Student: The target is an ArsR family transcriptional regulator from Halobacteria: MTDVRFENGKRVIQRWDTVFSAVAAEPRRQLLVSLLDASPDGTVPLPESAINPNVPANPGTLEQELYHEHLPILADSGFIEWTVDPLVAARGPRFEEVAIVFDALHGVAGEIPDSLVVGCQRLERERQLSGDTGSDSRGRF

The starting binder is an antibody Fv, numbered sequentially along each chain: VH: QVQLVQSGAEVKKPGASVKVSCKAFGYTFTDYYIHWVRQAPGQGLEWVGWIDPLTGKTNYAQKFQGRVTMTRDTSISTAYMELSRLRSDDTAVYYCARRDPEVLVNAIWGQGTMVTVSS VL: DIQMTQSPSSVSASVGDRVTIACRASESVTNNLNWYQQRPGKAPQLLIYAASYLYSGVPSRFSGSGSGTDFTLTINSLQPEDFATYYCQQSKSNPWTFGGGTKLEIK

Predicted starting complex, target first:
């Protein structure tokens, strides 16, 4: 057995744990989807880009949660970069590691149970597009 | 100190290719996109494209699509821009640049590489 | 592509003057508008980012304003080192595009 193989395996496990931790909060999911939809080298405004329009939120409270919790979590993992003045975010150097989760889930939106889709505007849209086309190579993951 | 150092000036004939290098110092090369911007003599600045050194993904301005190739060698922290089928209007200084993470805008520039295309 | 139109193309001014440079985008770039200064033979240097924020080390006589499509760089009380070419640049979408430049010359 080789030490390189074990060290690579440990890194992969840790990277997946980091990815799933990053997506384990709605403001972080909303922000990451906003960045996915934006230009790869552009910025998105905050708190606006982290708001779920289907869920009541206090923008001032959300802004404090982003500043103190969500942005540091995403930035420490390399998924985003962000500034305070102005309060904006951009894709970080490891953004593609977290983006694959959204690409996969959006591609199979038609197969996701209603309990996880109804109320999520992005998954509802992806499910509608999948169901309407009949051909769905994007949804196979 | 964060720094981008480019290769030296090039003189080429029309129809040839040129490959400009941009070596990164003082940071983790794969953490930042490298942008390429050119400036013809007496003219303004023109964005050519970017490369993500981590993945090798690129994005080129439409004007250069099919003639530009951006690559990198992560083992020596170096990005490359190759422009083929050179024309006289490709004569320019070619800059590489990278984002300053404190402002999320390109603020770190190489010194520029003059490429002259003449018969 | 977002077109950036800069005016004037050149300005003659004296030390101590106030100079204003305009930049117009063909569609909204929100606040994703940056200003660069370029001295002859040098790479561009960032002055203003996000329309109105001064980059580190830039003197307070420089200011930026505007949002959406109309932007202004203002230099209060020109100094000898300010005679250079100035470019606006949008960073909202690829391709990133620059204004045509404004050359600021000593009168």
């Amino acid at each position: 057995m080789t030490d390189v193989r074990f060290e690579n395996g440990k890194r992969v496990i840790q990277r997946w744990d980091t990815v799933f931790s990053a997506v384990a909060a709605e403001p972080r999911r909303q922000l990451l989807v906003s960045l996915l939809d934006a230009s790869p080298d552009g910025t998105v405004p905050l708190p606006e880009s982290a708001i779920n329009p289907n869920v009541p939120a206090n923008p001032g409270t959300l802004e404090q949660e982003l500043y103190h919790e969500h942005l540091p979590i995403l930035a420490d993992s390399g998924f985003i970069e962000w500034t305070v003045d102005p309060l904006v975010a951009a894709r970080g150097p490891r953004f593609e590691e977290v983006a694959i989760v959204f690409d996969a889930l959006h591609g199979v939106a038609g197969e996701i149970p209603d309990s996880l889709v109804v109320g999520c505007q992005r998954l509802e849209r992806e499910r509608q597009l999948s169901g309407d086309t009949g051909s769905d190579s994007r949804g196979r993951f | 100190q964060v720094q981008l150092v480019q290769s030296g000036a090039e003189v080429k004939k029309p129809g040839a290719s040129v490959k400009v290098s941009c070596k990164a110092f003082g940071y983790t090369f794969t953490d930042y996109y490298i942008h390429w911007v050119r400036q013809a003599p007496g003219q303004g600045l023109e964005w050519v494209g970017w490369i993500d050194p981590l993945t090798g993904k690129t994005n080129y301005a439409q004007k250069f699509q099919g003639r530009v190739t951006m690559t990198r060698d992560t083992s020596i922290s170096t990005a490359y821009m190759e422009l083929s089928r050179l024309r006289s209007d490709d004569t320019a200084v070619y800059y590489c640049a990278r984002r300053d993470p404190e402002v999320l805008v390109n603020a770190i520039w190489g010194q520029g590489t003059m490429v002259t295309v003449s018969s | 592509d977002i077109q950036m139109t800069q005016s004037p193309s050149s300005v003659s001014a004296s030390v101590g003057d106030r100079v204003t440079i305009a930049c117009r985008a063909s569609e909204s770039v929100t606040n994703n508008l940056n200003w660069y200064q370029q001295r002859p033979g040098k790479a561009p240097q960032l002055l203003i980012y996000a329309a109105s924020y001064l980059y580190s080390g830039v003197p307070s006589r420089f200011s930026g304003s505007g949002s959406g499509t109309d932007f202004t760089l203002t230099i209060n009380s020109l100094q000898p080192e300010d005679f250079a070419t100035y470019y606006c640049q949008q960073s909202k979408s690829n391709p990133w595009t620059f204004g045509g430049g404004t050359k600021l010359e000593i009168k």

What does the site look like?

Tutor: It includes a target loop from Ser39 to Thr43, strand residues Glu81 to Thr83, Val88, Ala90 and Arg91, loop residues Asp85, Pro86 and Pro93, and helical Glu96. All structures and binding effects here are computed estimates, untested by experiment. Binder residues carry the prefix VH or VL; the others are the target's.

Student: The first candidate is VL Ser91→Asp, in CDR-L3. What happens?

Tutor: The starting design cannot be placed reliably on the target, so the serine's contacts are unknown. With aspartate, predicted affinity is far higher, and this candidate becomes the parent, the design on which further replacements are made. VL Asp91 only grazes Gly42, so its contacts do not explain the gain.

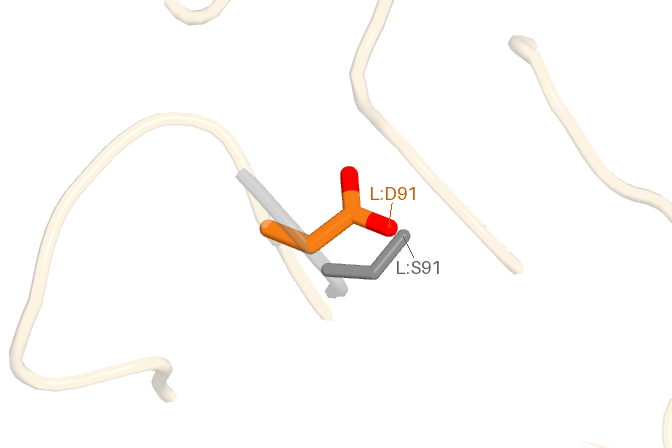
VL Ser91→Asp is shown with the old side chain gray and the new one orange; target residues, blue in close-ups, are too distant to appear here. Dashes in these pictures mark polar contacts in a single prediction; the text goes by what most predictions agree on, which may be fewer bonds.

Student: VH Tyr33, in CDR-H1, rests against Pro40 and Asp41. What does VH Tyr33→His do?

Tutor: It scores about level with the parent, so tyrosine stays. Histidine packs against Asp41 and hydrogen-bonds to it, while VH Arg99 gains a bond to that residue's backbone. Its packing with Pro40 goes, as does packing elsewhere with Ala90 and Pro86. The polar gains may just offset these losses.

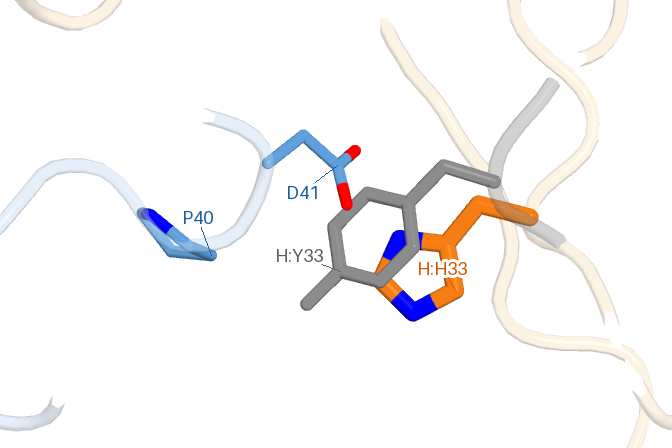
VH Tyr33→His is shown beside target Pro40 and Asp41.

Student: And VL Trp96→Arg? That CDR-L3 tryptophan hydrogen-bonds to Ser39 and lies against Asp41.

Tutor: Predicted affinity is essentially unchanged, and the parent stands. Arginine forms a salt bridge with Asp41 and bonds to its backbone, and VH Trp50 also engages it. However, VH Arg99 loses its bridge to Asp41, and VH His35 its hydrogen bond. The aspartate seems to exchange partners without a net benefit.

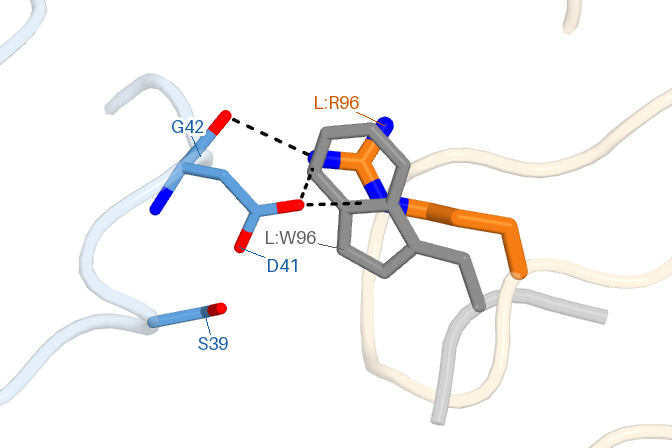
VL Trp96→Arg appears with target Ser39, Asp41 and Gly42.

Student: In CDR-H3, VH Glu102 only brushes Thr83. How does VH Glu102→His fare?

Tutor: It scores below the parent and is dropped. Histidine's contact with Thr83 is just as marginal, but Asp41 trades VH His35 and VH Arg99 for other partners, and VL Trp96 loses its bond to Ser39. The glutamate may help indirectly, by holding CDR-H3 in a favorable arrangement.

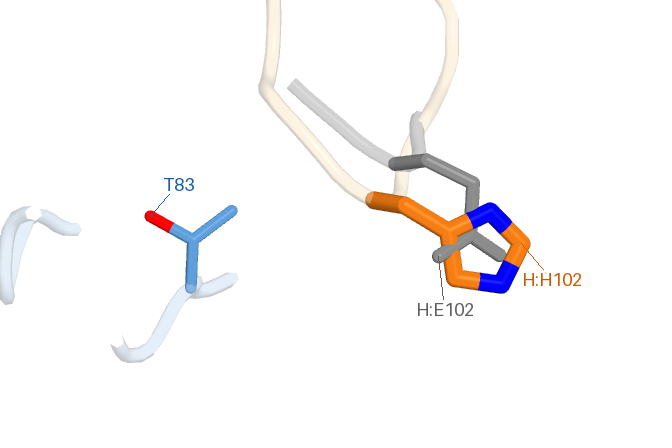
VH Glu102→His is drawn next to target Thr83.

Student: What about VH Tyr32→Arg, in CDR-H1, where the tyrosine scarcely reaches Glu81?

Tutor: The predicted effect is negative, so tyrosine remains. Arginine makes a salt bridge with Glu81, while the bond from VL Trp96 to Ser39 disappears. VH Arg99 already pairs with Glu81, so another positive charge may add too little to repay the disturbance.

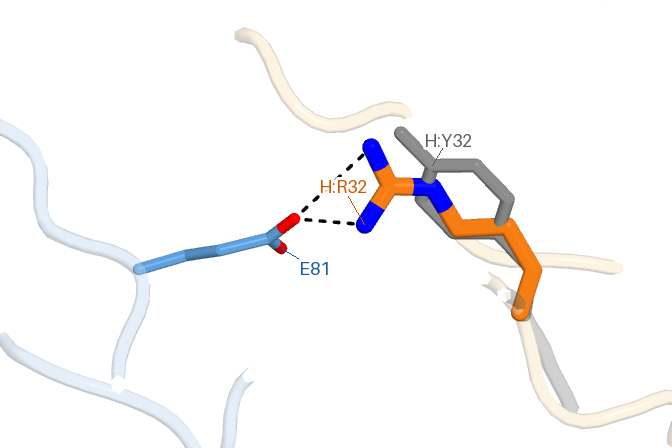
VH Tyr32→Arg is shown with target Glu81.

Student: VH Arg99, in CDR-H3, bridges to Asp41 and Glu81 and hydrogen-bonds to the Arg91 backbone. What comes of VH Arg99→Asn?

Tutor: Predicted affinity is far lower, and arginine is retained. The candidate has no dependable placement, so its contacts cannot be described. A short, neutral amide probably lacks both the reach and the charge to link the target's loop and strand.

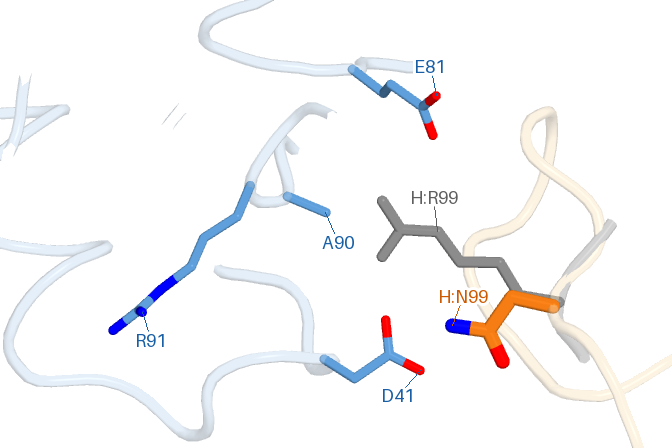
VH Arg99→Asn is overlaid on the parent's pose, with target Asp41, Glu81, Ala90 and Arg91.

Student: VL Asn94, in CDR-L3, hydrogen-bonds to Ser39. How does VL Asn94→Asp compare?

Tutor: It is superior by the score and becomes the parent. Aspartate keeps the bond, and VL Lys92 gains a backbone-to-backbone bond with Ser39, although contacts with Ala90, Arg91 and Pro93 are lost elsewhere. A carboxylate of nearly the same shape as the amide may accept the serine's hydrogen bond more strongly.

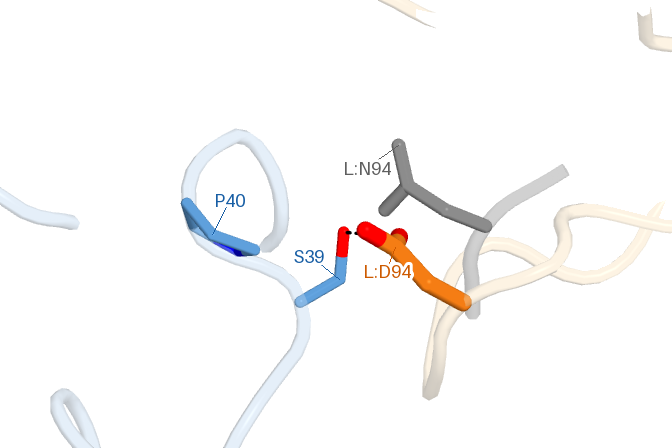
VL Asn94→Asp appears beside target Ser39 and Pro40.

Student: In CDR-L2, VL Tyr53 hydrogen-bonds to Asp85 and packs against it and Pro86. What follows from VL Tyr53→Asn?

Tutor: The predicted effect is about neutral, so the parent keeps tyrosine. Asparagine retains only the Pro86 packing, which suggests that the Asp85 contacts contribute little.

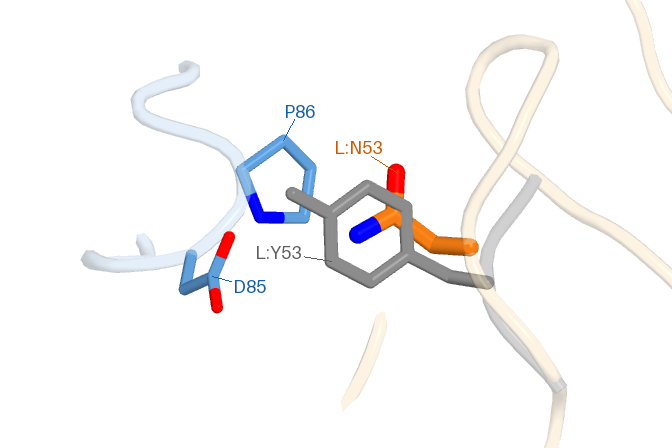
VL Tyr53→Asn is drawn with target Asp85 and Pro86.

Student: VL Thr30→Gly removes a CDR-L1 side chain that just skims Pro45. What is the result?

Tutor: This candidate scores above the parent and takes its place. Glycine has no lasting target contact, but VH Asp31 again packs against Pro93 and VH Arg99 regains the Arg91 backbone. VL Ala50 loses Pro86, and VL Lys92 loses Ser39. Glycine's small size or backbone freedom may let the Fv settle differently.

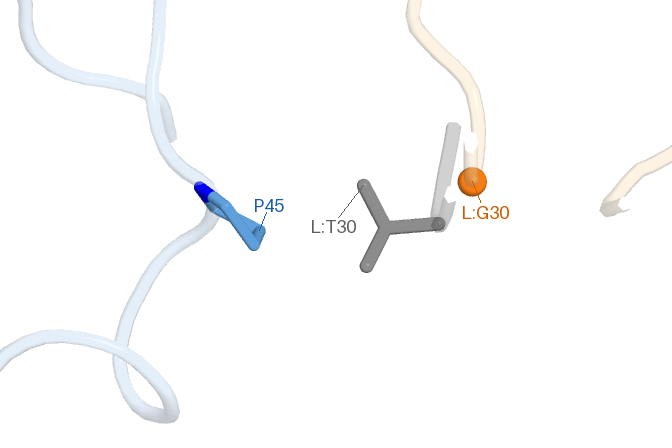
VL Thr30→Gly is shown near target Pro45.

Student: And VL Ser93→Gly, in CDR-L3, where the serine lightly touches Ser39?

Tutor: The two designs score about alike, and serine stays. Glycine makes the same faint contact, so the hydroxyl appears to matter little.

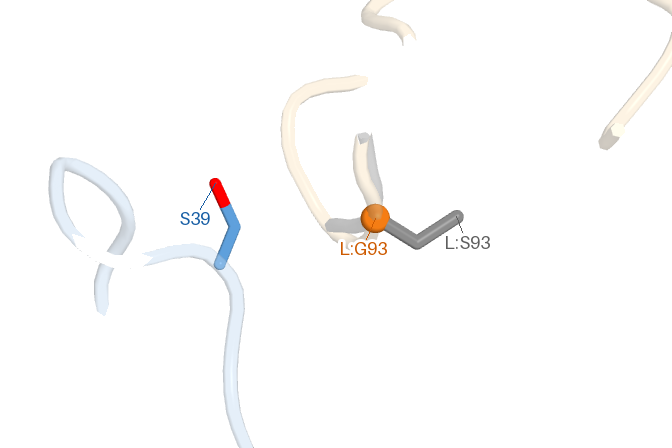
VL Ser93→Gly appears with target Ser39.

Student: In this parent, VH Arg99 contacts Asp41, Glu81 and the Arg91 backbone. What does VH Arg99→Val give?

Tutor: It scores far below the parent and is set aside. No trustworthy arrangement of the complex emerges. Valine is short and nonpolar, and presumably leaves the acidic residues without their shared positive partner.

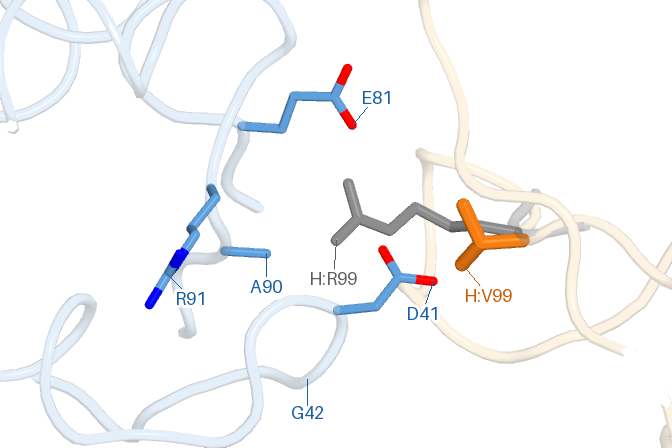
VH Arg99→Val is overlaid on the parent's pose, with target Asp41, Gly42, Glu81, Ala90 and Arg91.

Student: How about VL Asp94→Gln, at the CDR-L3 position that hydrogen-bonds to Ser39?

Tutor: Predicted affinity is lower, so aspartate is kept. Glutamine packs against Ser39, bonds to it through its own backbone, and bonds to the Pro40 backbone. Meanwhile, VL Asn32, VL Tyr53 and VL Trp96 lose hydrogen bonds to the target. The longer, neutral side chain may shift VL away from the fit that aspartate allows.

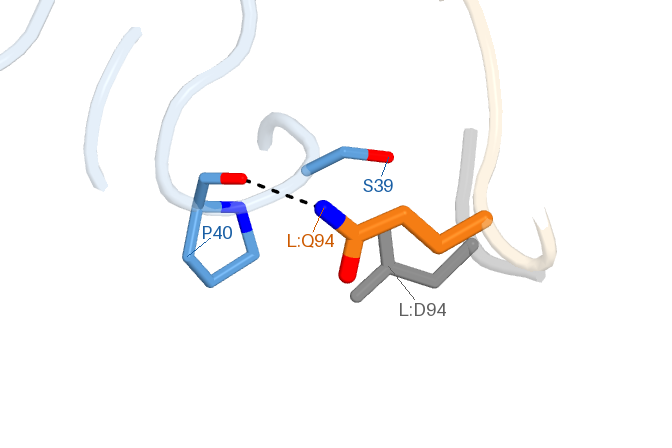
VL Asp94→Gln is drawn beside target Ser39 and Pro40.

Student: VH Arg99→Tyr puts an aromatic ring where arginine meets Asp41, Glu81 and Arg91. How does it score?

Tutor: It is far inferior by the score, and the parent is unchanged. Its position on the target is uncertain. Tyrosine offers bulk and a hydrogen-bond donor, so, taken with asparagine and valine, it points to a need for positive charge on a long side chain.

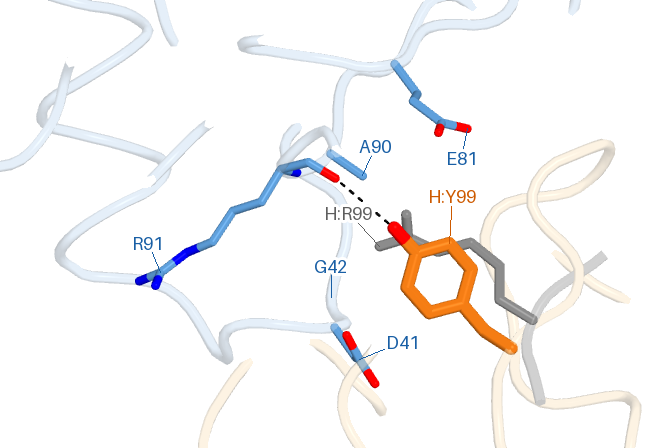
VH Arg99→Tyr is shown among target Asp41, Gly42, Glu81, Ala90 and Arg91.

Student: VL Asn32, in CDR-L1, hydrogen-bonds to the side chain and backbone of Thr43. What happens with VL Asn32→Gly?

Tutor: The predicted effect is negative, and asparagine stays. Glycine makes no persistent contact, and the VH contacts with Pro93 and the Arg91 backbone are lost. New contacts elsewhere with Pro86 and Ser39 apparently cannot make up for these losses and for the amide's hold on Thr43.

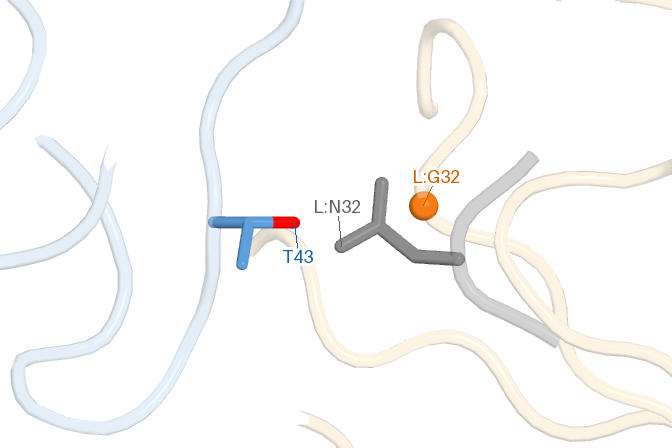
VL Asn32→Gly appears next to target Thr43.

Student: Which design ranks best overall?

Tutor: The one carrying VL Ser91→Asp, VL Asn94→Asp and VL Thr30→Gly, with predicted affinity far higher than the start's and a confidently modeled interface: VH: QVQLVQSGAEVKKPGASVKVSCKAFGYTFTDYYIHWVRQAPGQGLEWVGWIDPLTGKTNYAQKFQGRVTMTRDTSISTAYMELSRLRSDDTAVYYCARRDPEVLVNAIWGQGTMVTVSS VL: DIQMTQSPSSVSASVGDRVTIACRASESVGNNLNWYQQRPGKAPQLLIYAASYLYSGVPSRFSGSGSGTDFTLTINSLQPEDFATYYCQQDKSDPWTFGGGTKLEIK

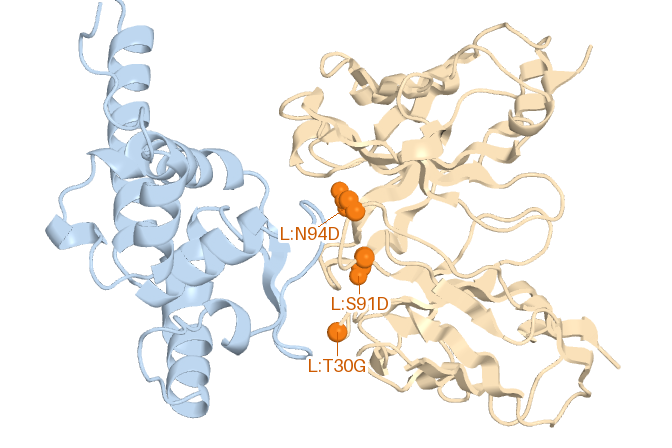
The whole final complex is shown with the target pale blue, the binder pale orange and the side chains that differ from the start as orange spheres.

Student: What does this target want from a binder?

Tutor: The predictions favor arginine at VH 99, spanning Asp41 and Glu81. Around it, VH Tyr33, VH His35, VH Trp50 and VL Trp96 supply ring packing and hydrogen bonds to the stretch from Ser39 to Asp41. VL Asn32 holds Thr43 with its amide, and VH Leu104, which no candidate varies, packs against Thr43 and Glu81 to Thr83.

They also favor aspartate at VL 94 facing Ser39, along with aspartate at VL 91 and glycine at VL 30, whose benefits seem indirect. They argue against uncharged residues at VH 99, removing the amide at VL 32, glutamine at VL 94 and histidine at VH 102. Although the site is acidic, extra arginine brings no predicted gain at VL 96 and a loss at VH 32, so a new salt bridge has to be weighed against the contacts it displaces.